A tryptophan on a helix is the landmark of this site, which lies on a nuclear transport factor 2 family protein from Thalassobaculum sp. The binder is an 82-residue minibinder. All structures and effects on binding described here come from a prediction model, with no laboratory test behind them.

Target: MSGDHDYRWIAEAYVSAFNGRDLERLAALFTETVSLRDWSLDVHGREAVLQANRDMFAATESIEASILKSVVEDRTVVLELVIVVNRTERLAVVDVLEFDASGRLLAIRAYKS

Starting binder: NPGNVSPEERRELIRMLIRALRRLGADPDALPQEVVKFLGRIVRRIGDDRVEDLTRRAFVAFFAGDHEEGDRLLRELEAQMN

Predicted starting complex, target first:
């Protein structure tokens, strides 16, 4: 695993930015061509992915992701998450994060049980 | 392997980690990818799992704006120099 690009650390930073609802920090982690696909969305491009996050933050009173486990292979990080929405709904989610060589996100794919 | 650095070099490398993490905490616009690349190089040179764990957690804390936790982790890193 490349030591110059610690993708697990950046994946944790991504989750922390998400939990902080911090669109500027999220944007710093995205490539221009980043894509987000989950059970509701399939959007492409940095502005579209930021807008999807903005819309989700606006639609939720709170949303917090906790990492239960992470697995790294090359530039891919898989995160097993628990996401708590509005402090009541718990989702079991797996995120697959694909990074470019510089450590920016190319793709976010999320799957719930 | 962690056995390839002298105690003096290890202390200097830890000082470099602390300096970089403090800069990240003071400048939230720093590019996290470049900071992680720098920290990772130093941590691998040291080859110490505890130093690596503390550095990672401090990076995440400062990136999240949690300065109290970040500062606490820096003190734990300083303790690793001794």
């Amino acid at each position: 695993m490349s030591g110059d690009h610690d993708y697990r650390w950046i994946a944790e930073a991504y989750v922390s930015a998400f939990n902080g609802r911090d669109l500027e920090r999220l944007a710093a982690l995205f490539t221009e061509t980043v894509s987000l696909r989950d059970w509701s969305l399939d959007v492409h491009g940095r502005e579209a992915v930021l807008q999807a996050n903005r819309d989700m933050f606006a639609a939720t009173e709170s949303i917090e992701a906790s990492i239960l486990k992470s697995v790294v292979e090359d530039r891919t990080v898989v995160l097993e998450l628990v996401i708590v929405v509005n402090r009541t709904e718990r989702l079991a989610v797996v995120d697959v994060l694909e990074f470019d060589a510089s450590g920016r996100l190319l793709a976010i794919r999320a799957y719930k049980s | 392997n962690p056995g390839n650095v002298s105690p003096e070099e290890r202390r200097e490398l830890i000082r470099m980690l602390i300096r970089a993490l403090r800069r990240l905490g003071a400048d939230p616009d720093a590019l996290p990818q470049e900071v992680v690349k720098f920290l990772g190089r130093i941590v691998r040179r040291i080859g110490d799992d505890r130093v690596e764990d503390l550095t990672r957690r401090a990076f995440v804390a400062f990136f999240a704006g949690d300065h109290e936790e970040g500062d606490r982790l820096l003190r734990e890193l300083e303790a690793q120099m001794n």

The binder's second and third helices flank that tryptophan, target W9, and reach toward the target's A13, R25 and L29 and its stretch from S102 to R104. Each candidate is made from the best design so far, the template, and is compared with it. Mutations always refer to the binder.

The first candidate combines V36A, K37R and T55V. V36 rests on target D6, W9 and I10, K37 on target D4 and H5, and T55 on W9. With these mutations, the binder is predicted to hold the target more firmly, and this becomes the template. A36 only grazes its neighbours, R37 hydrogen-bonds to the backbone of target A101, V55 stays on W9, and binder F59 gains target I10. Less crowding and a greasier partner for the tryptophan could both help, though no mutation is isolated.

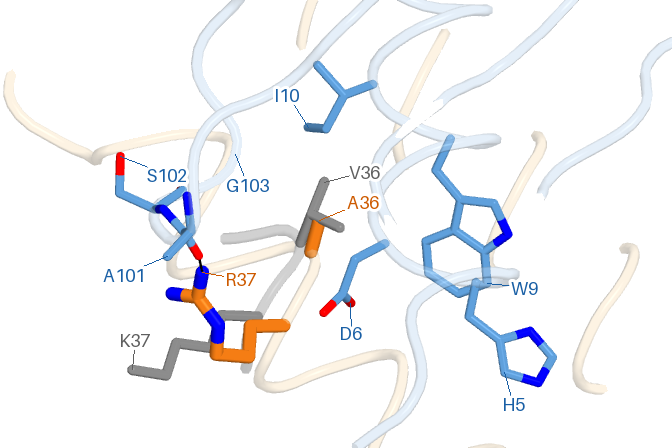
K37R and V36A near target D6, W9, I10 and A101, with old side chains gray, new ones orange and target residues blue. Throughout, dashed lines are the polar contacts of just the one model drawn; the text follows the consensus of the predictions, so the two can differ.

Next come R37D, R56H and F63V. R37 bonds to target A101, R56 lies on target W9 and forms a salt bridge with E12, and F63 covers target A13, R25 and L29, with a backbone hydrogen bond to R25. Introducing the three sharply lowers predicted affinity. The model cannot place the binder reliably, perhaps because a charge pair and an aromatic ring disappear together.

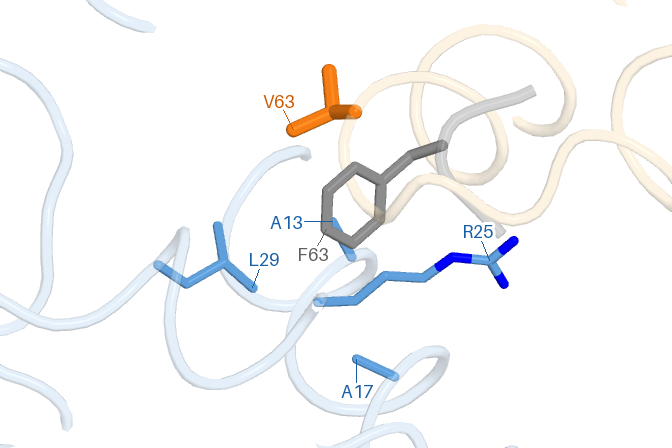
F63V beside target A13, R25 and L29.

L39V, R56Q and F63W alter two residues on target W9, along with the ring on target A13, R25 and L29. From what the model says, they likely diminish binding greatly. No dependable complex emerges. Glutamine cannot form the salt bridge with target E12, but either size change could also matter.

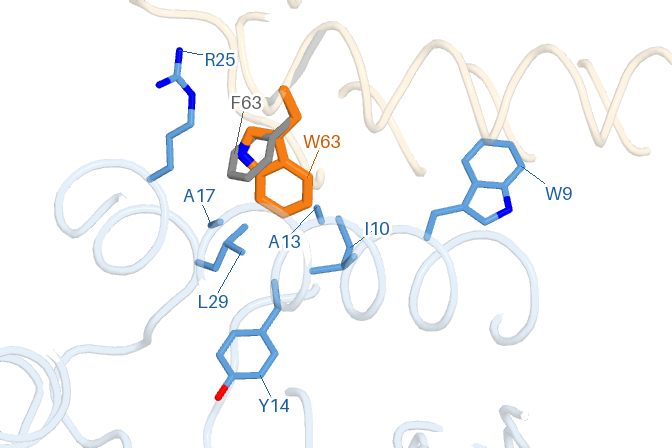
F63W, laid onto the template's pose, near target A13, R25 and L29.

Another candidate carries L31I, E52Q and F63I. L31 skims target R104, E52 hydrogen-bonds to target H5, and F63 spans the patch around target L29. The binder likely ranks far below the template. I31 reaches target S102, but Q52 loses the hydrogen bond and I63 keeps only target A13. Binder Q33 also trades its bond to target G103 for one to D6, suggesting a shifted fit.

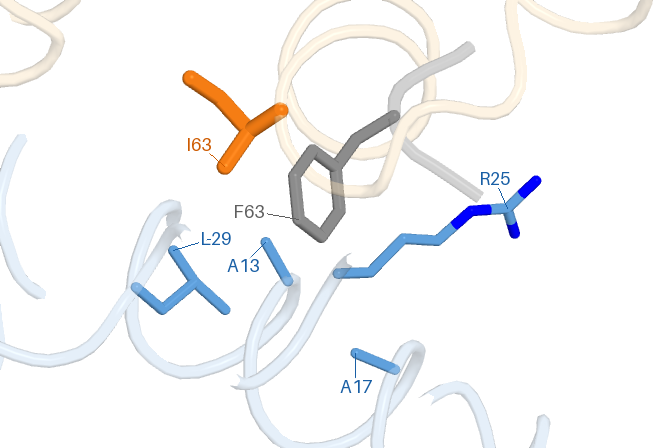
F63I beside target A13, R25 and L29.

Q33L, F63R and A64E follow. Q33 touches target I10 and S102 to R104, bonding to the G103 backbone, while F63 lies against target R25 and A64 just reaches target S16 and R25. The variant is predicted to be a strongly affinity-reducing change, and its placement is uncertain. Leucine cannot make the side-chain hydrogen bond, and R63 would bring a like charge toward target R25.

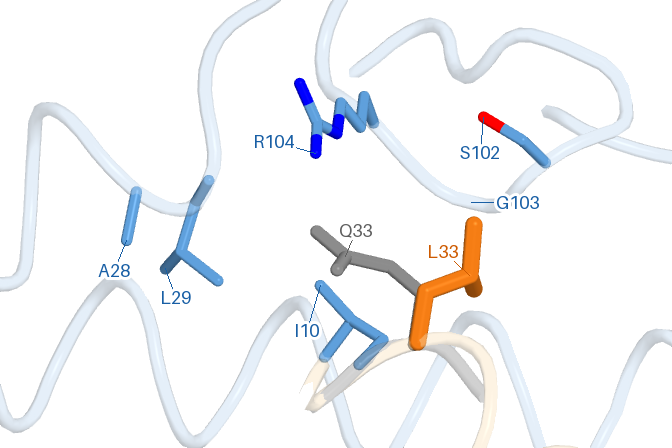
Q33L, laid onto the template's pose, near target I10, S102, G103 and R104.

R37K restores lysine where arginine bonds to the backbone of target A101. With it in place, predicted binding is about the same as for the template, which keeps R37. The lysine only brushes target S2 and D6. The bond therefore seems dispensable, and the earlier gain probably owes more to V36A, T55V or both.

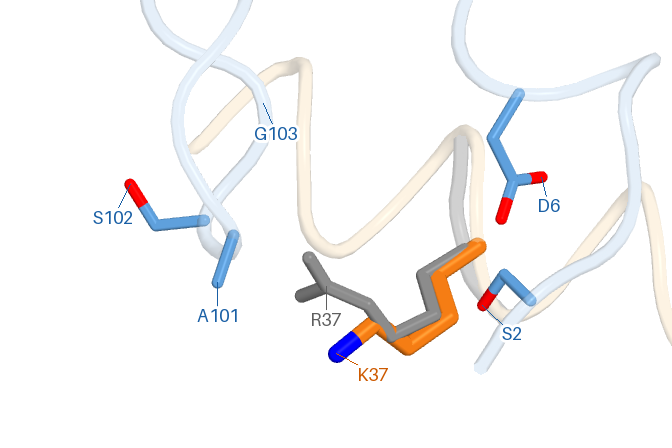
R37K near target S2, D6 and A101.

F63D alone replaces the ring on target A13, R25 and L29 with an acid. The binder is predicted to hold the target far less firmly. D63 keeps the backbone bond and adds a salt bridge to target R25, but the packing is gone. A charge pair apparently cannot repay the loss of this nonpolar cover.

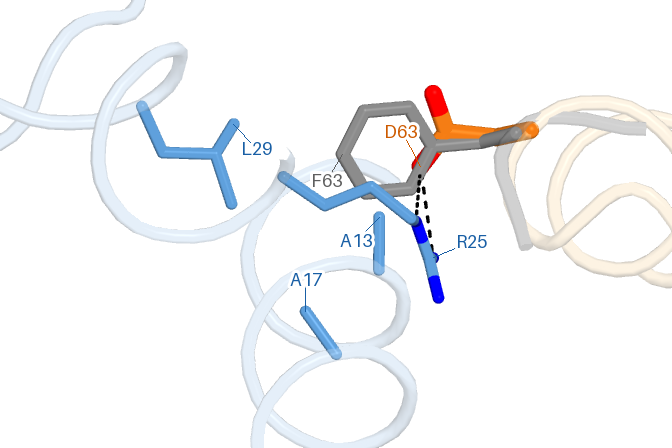
F63D beside target A13, R25 and L29.

V60D changes a valine that rests against target E12. Introducing it steeply lowers the binder's predicted affinity. The model finds no convincing arrangement, plausibly because the new carboxylate would be repelled by that glutamate.

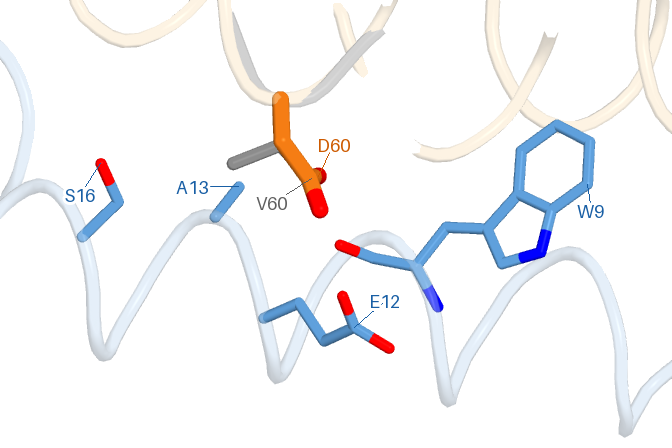
V60D, laid onto the template's pose, near target W9, E12 and A13.

A36S, R37Q and E52K come together. A36 lightly touches target D6, W9 and I10, while R37 and E52 bond to target A101 and H5 respectively. The model says the set likely diminishes binding by a wide margin. Both bonds vanish, binder R56 stops packing on target E12, and binder F59 leaves target I10. Serine's hydroxyl may suit its nonpolar neighbours poorly, though its share is unknown.

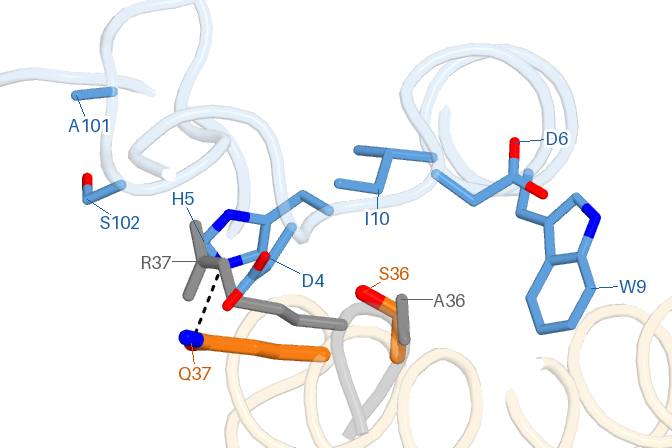
R37Q and A36S near target W9, I10 and A101.

Q33E, L39S and F63W replace the hydrogen bond donor to target G103, a leucine on target W9 and the ring on target L29. With them, the binder likely ranks well below the template. E33 forms a salt bridge with target R104 but loses the G103 bond, S39 still touches W9, and W63 adds target A28. The new contacts may not offset the lost bond and a smaller, polar partner for W9.

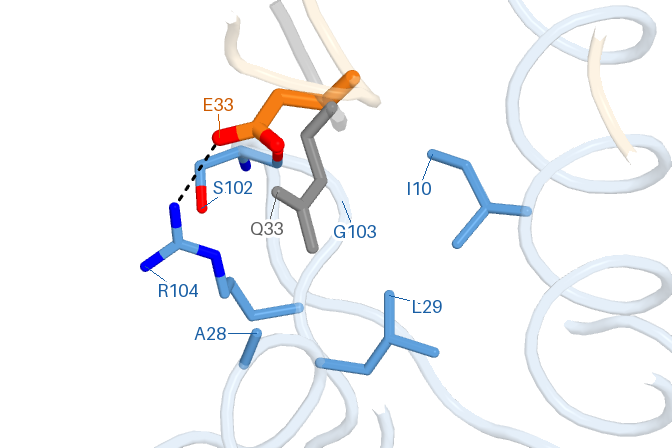
Q33E near target S102, G103 and R104.

L31F enlarges a loop residue that only skims target R104. The model treats this as an affinity-reducing change. Phenylalanine makes the same faint contact, so the interface offers no explanation.

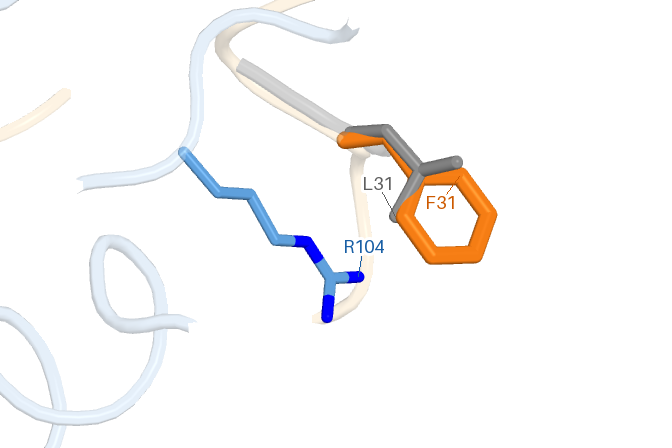
L31F beside target R104.

A64M lengthens a side chain that just reaches target S16 and R25. With it in place, predicted binding is stronger than for the template, so it is carried forward. M64 settles on target S16, A17 and R25, and binder A36 now packs against target D6. The flexible, nonpolar chain probably covers surface that alanine leaves open.

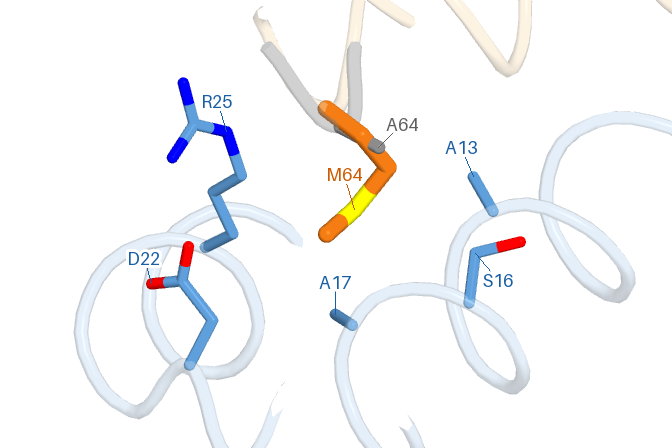
A64M beside target S16, A17 and R25.

The next candidate has E52K, F59A and F63L. E52 now grazes target H5 and W9, F59 lies on target W9 and I10, and F63 on target A13, R25 and L29. The binder is predicted to hold the target much less firmly, and the model settles on no trustworthy complex. Removing two rings probably hollows out the interface, though the charge reversal may contribute.

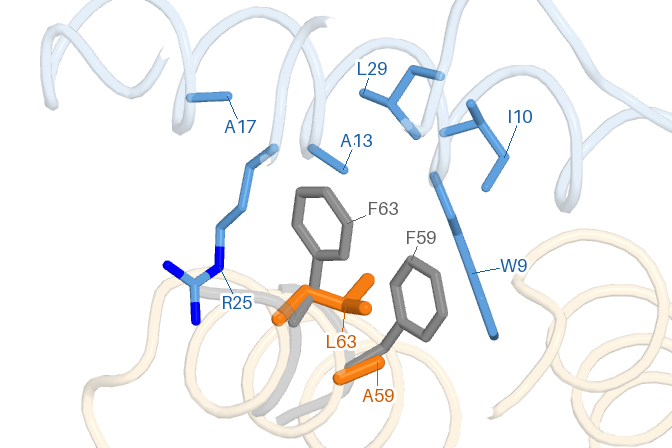
F63L and F59A, laid onto the template's pose, near target W9, I10, A13 and L29.

N1P changes the binder's first residue, which has no lasting contact with the target. Introducing it keeps predicted affinity about level, and it is not adopted. Proline likewise stays out of the interface.

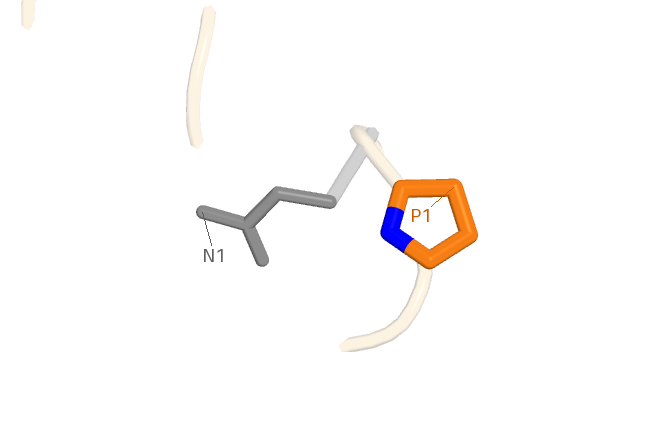
N1P, with no target residue close enough to draw.

R37I, R44S and V55A affect the bond to target A101, a faint contact with the target's N-terminal residues, and a valine on target W9. According to the model, they likely diminish binding severely. I37 meets target D6, S44 makes no stable contact, and A55 remains on W9, while binder F59 loses target I10. Thinner cover for the tryptophan and two fewer positive charges near an acidic region are possible causes.

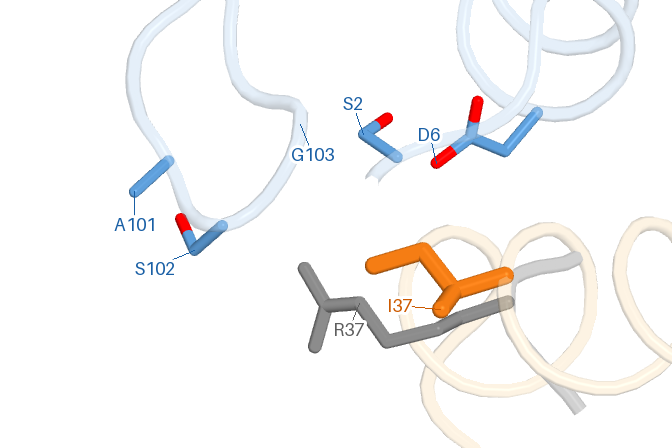
R37I near target D6 and A101.

L39Q, R56M and V60L replace the residues on target W9 and E12, including the salt bridge partner. The binder likely ranks far below the template, and its position cannot be modelled with confidence. Glutamine brings polarity to the tryptophan and methionine cannot pair with the glutamate, but their effects cannot be separated from that of the larger leucine.

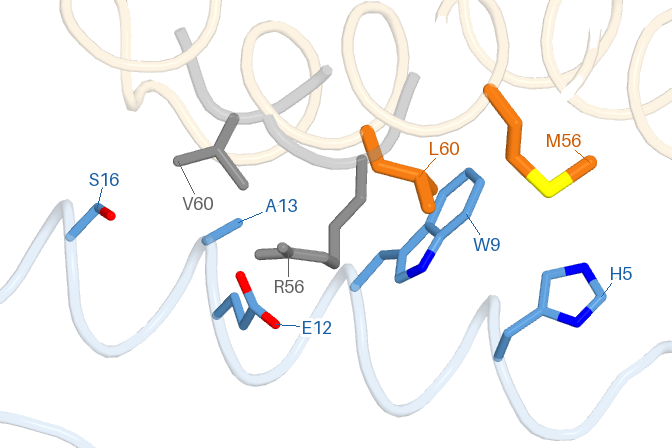
V60L and R56M, laid onto the template's pose, near target W9, E12 and A13.

F38H alters a second-helix residue with no consistent target contact. The variant is predicted to be roughly affinity-neutral, and the template stays. Histidine does not engage the target either, which probably explains the tolerance.

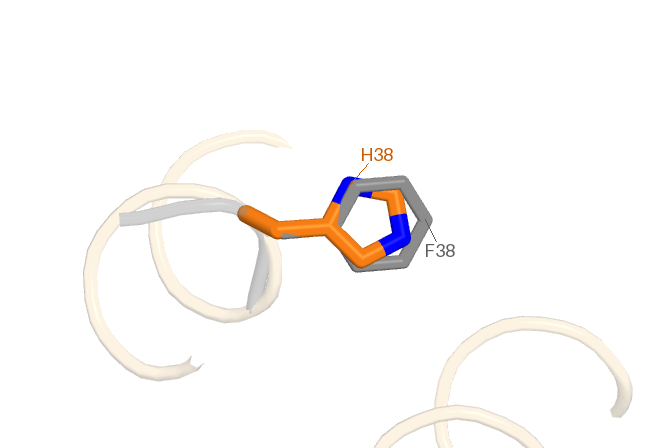
F38H, with no target residue close enough to draw.

L17A, L24F and G25A lie in the binder's first helix, none in stable contact with the target. With them in place, predicted binding is stronger, and all three join the template. They still make no lasting contact, and binder A36 stops packing on target D6, so contacts do not explain the gain. The binder's own fold may benefit, since alanine favors a helix more than glycine does.

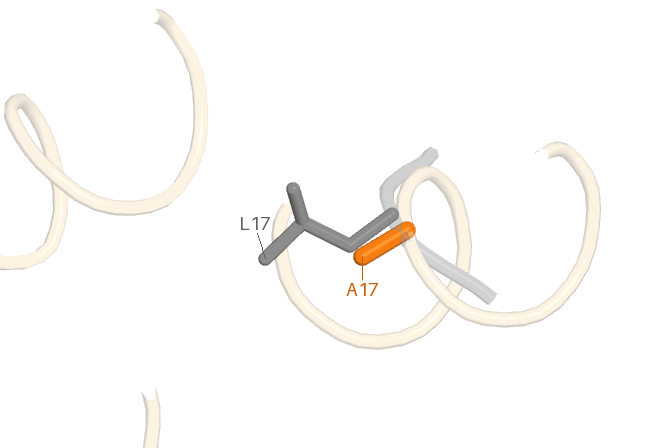
L17A, with no target residue close enough to draw.

A36M enlarges the alanine that sits on target W9 and I10. The binder is predicted to hold the target far less firmly. M36 touches both residues and adds target D6, but its bulk may keep the helix from seating closely.

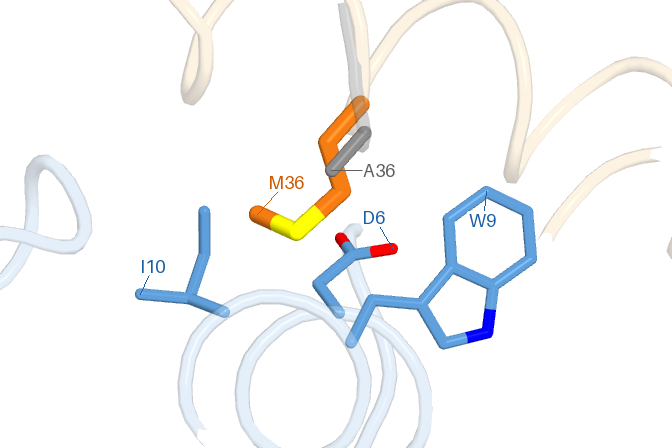
A36M beside target D6, W9 and I10.

The best design overall is the template carrying L17A, L24F, G25A, V36A, K37R, T55V and A64M. It is predicted to bind far better than the starting binder, with a confidently modelled interface.

Final binder: NPGNVSPEERRELIRMAIRALRRFAADPDALPQEVARFLGRIVRRIGDDRVEDLVRRAFVAFFMGDHEEGDRLLRELEAQMN

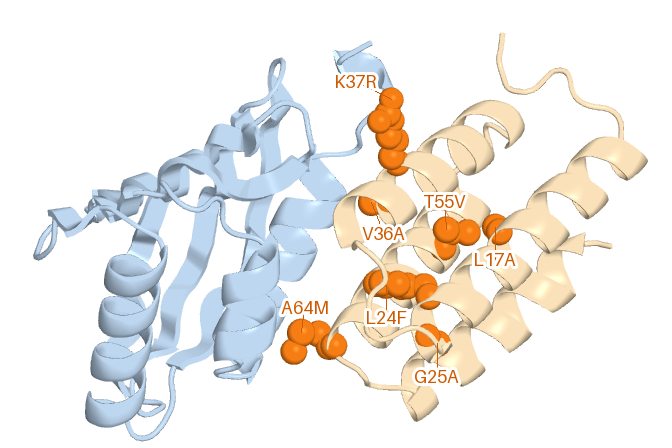
The final complex, with the target pale blue, the binder pale orange and side chains that differ from the start as orange spheres.

The predictions favor a nonpolar collar around target W9, built from binder L39, V43, V55 and F59, with a small alanine at 36. They favor phenylalanine at 63 over target A13, R25 and L29, extended by methionine at 64 onto target S16 and A17. Every candidate that replaces F63 fares far worse, although only aspartate is tried alone. At target E12, the preferred partners are binder R56 for the salt bridge and an uncharged V60, while binder Q33 supplies a hydrogen bond to the target's G103 backbone. Support for R56 and Q33 comes only from combined mutations.

Binder position 37 accepts arginine or lysine, and positions 1 and 38 tolerate the changes tried. The predictions argue against acids at 60 or 63, bulk at 36, a ring at 31, and giving up nonpolar packing for a new salt bridge.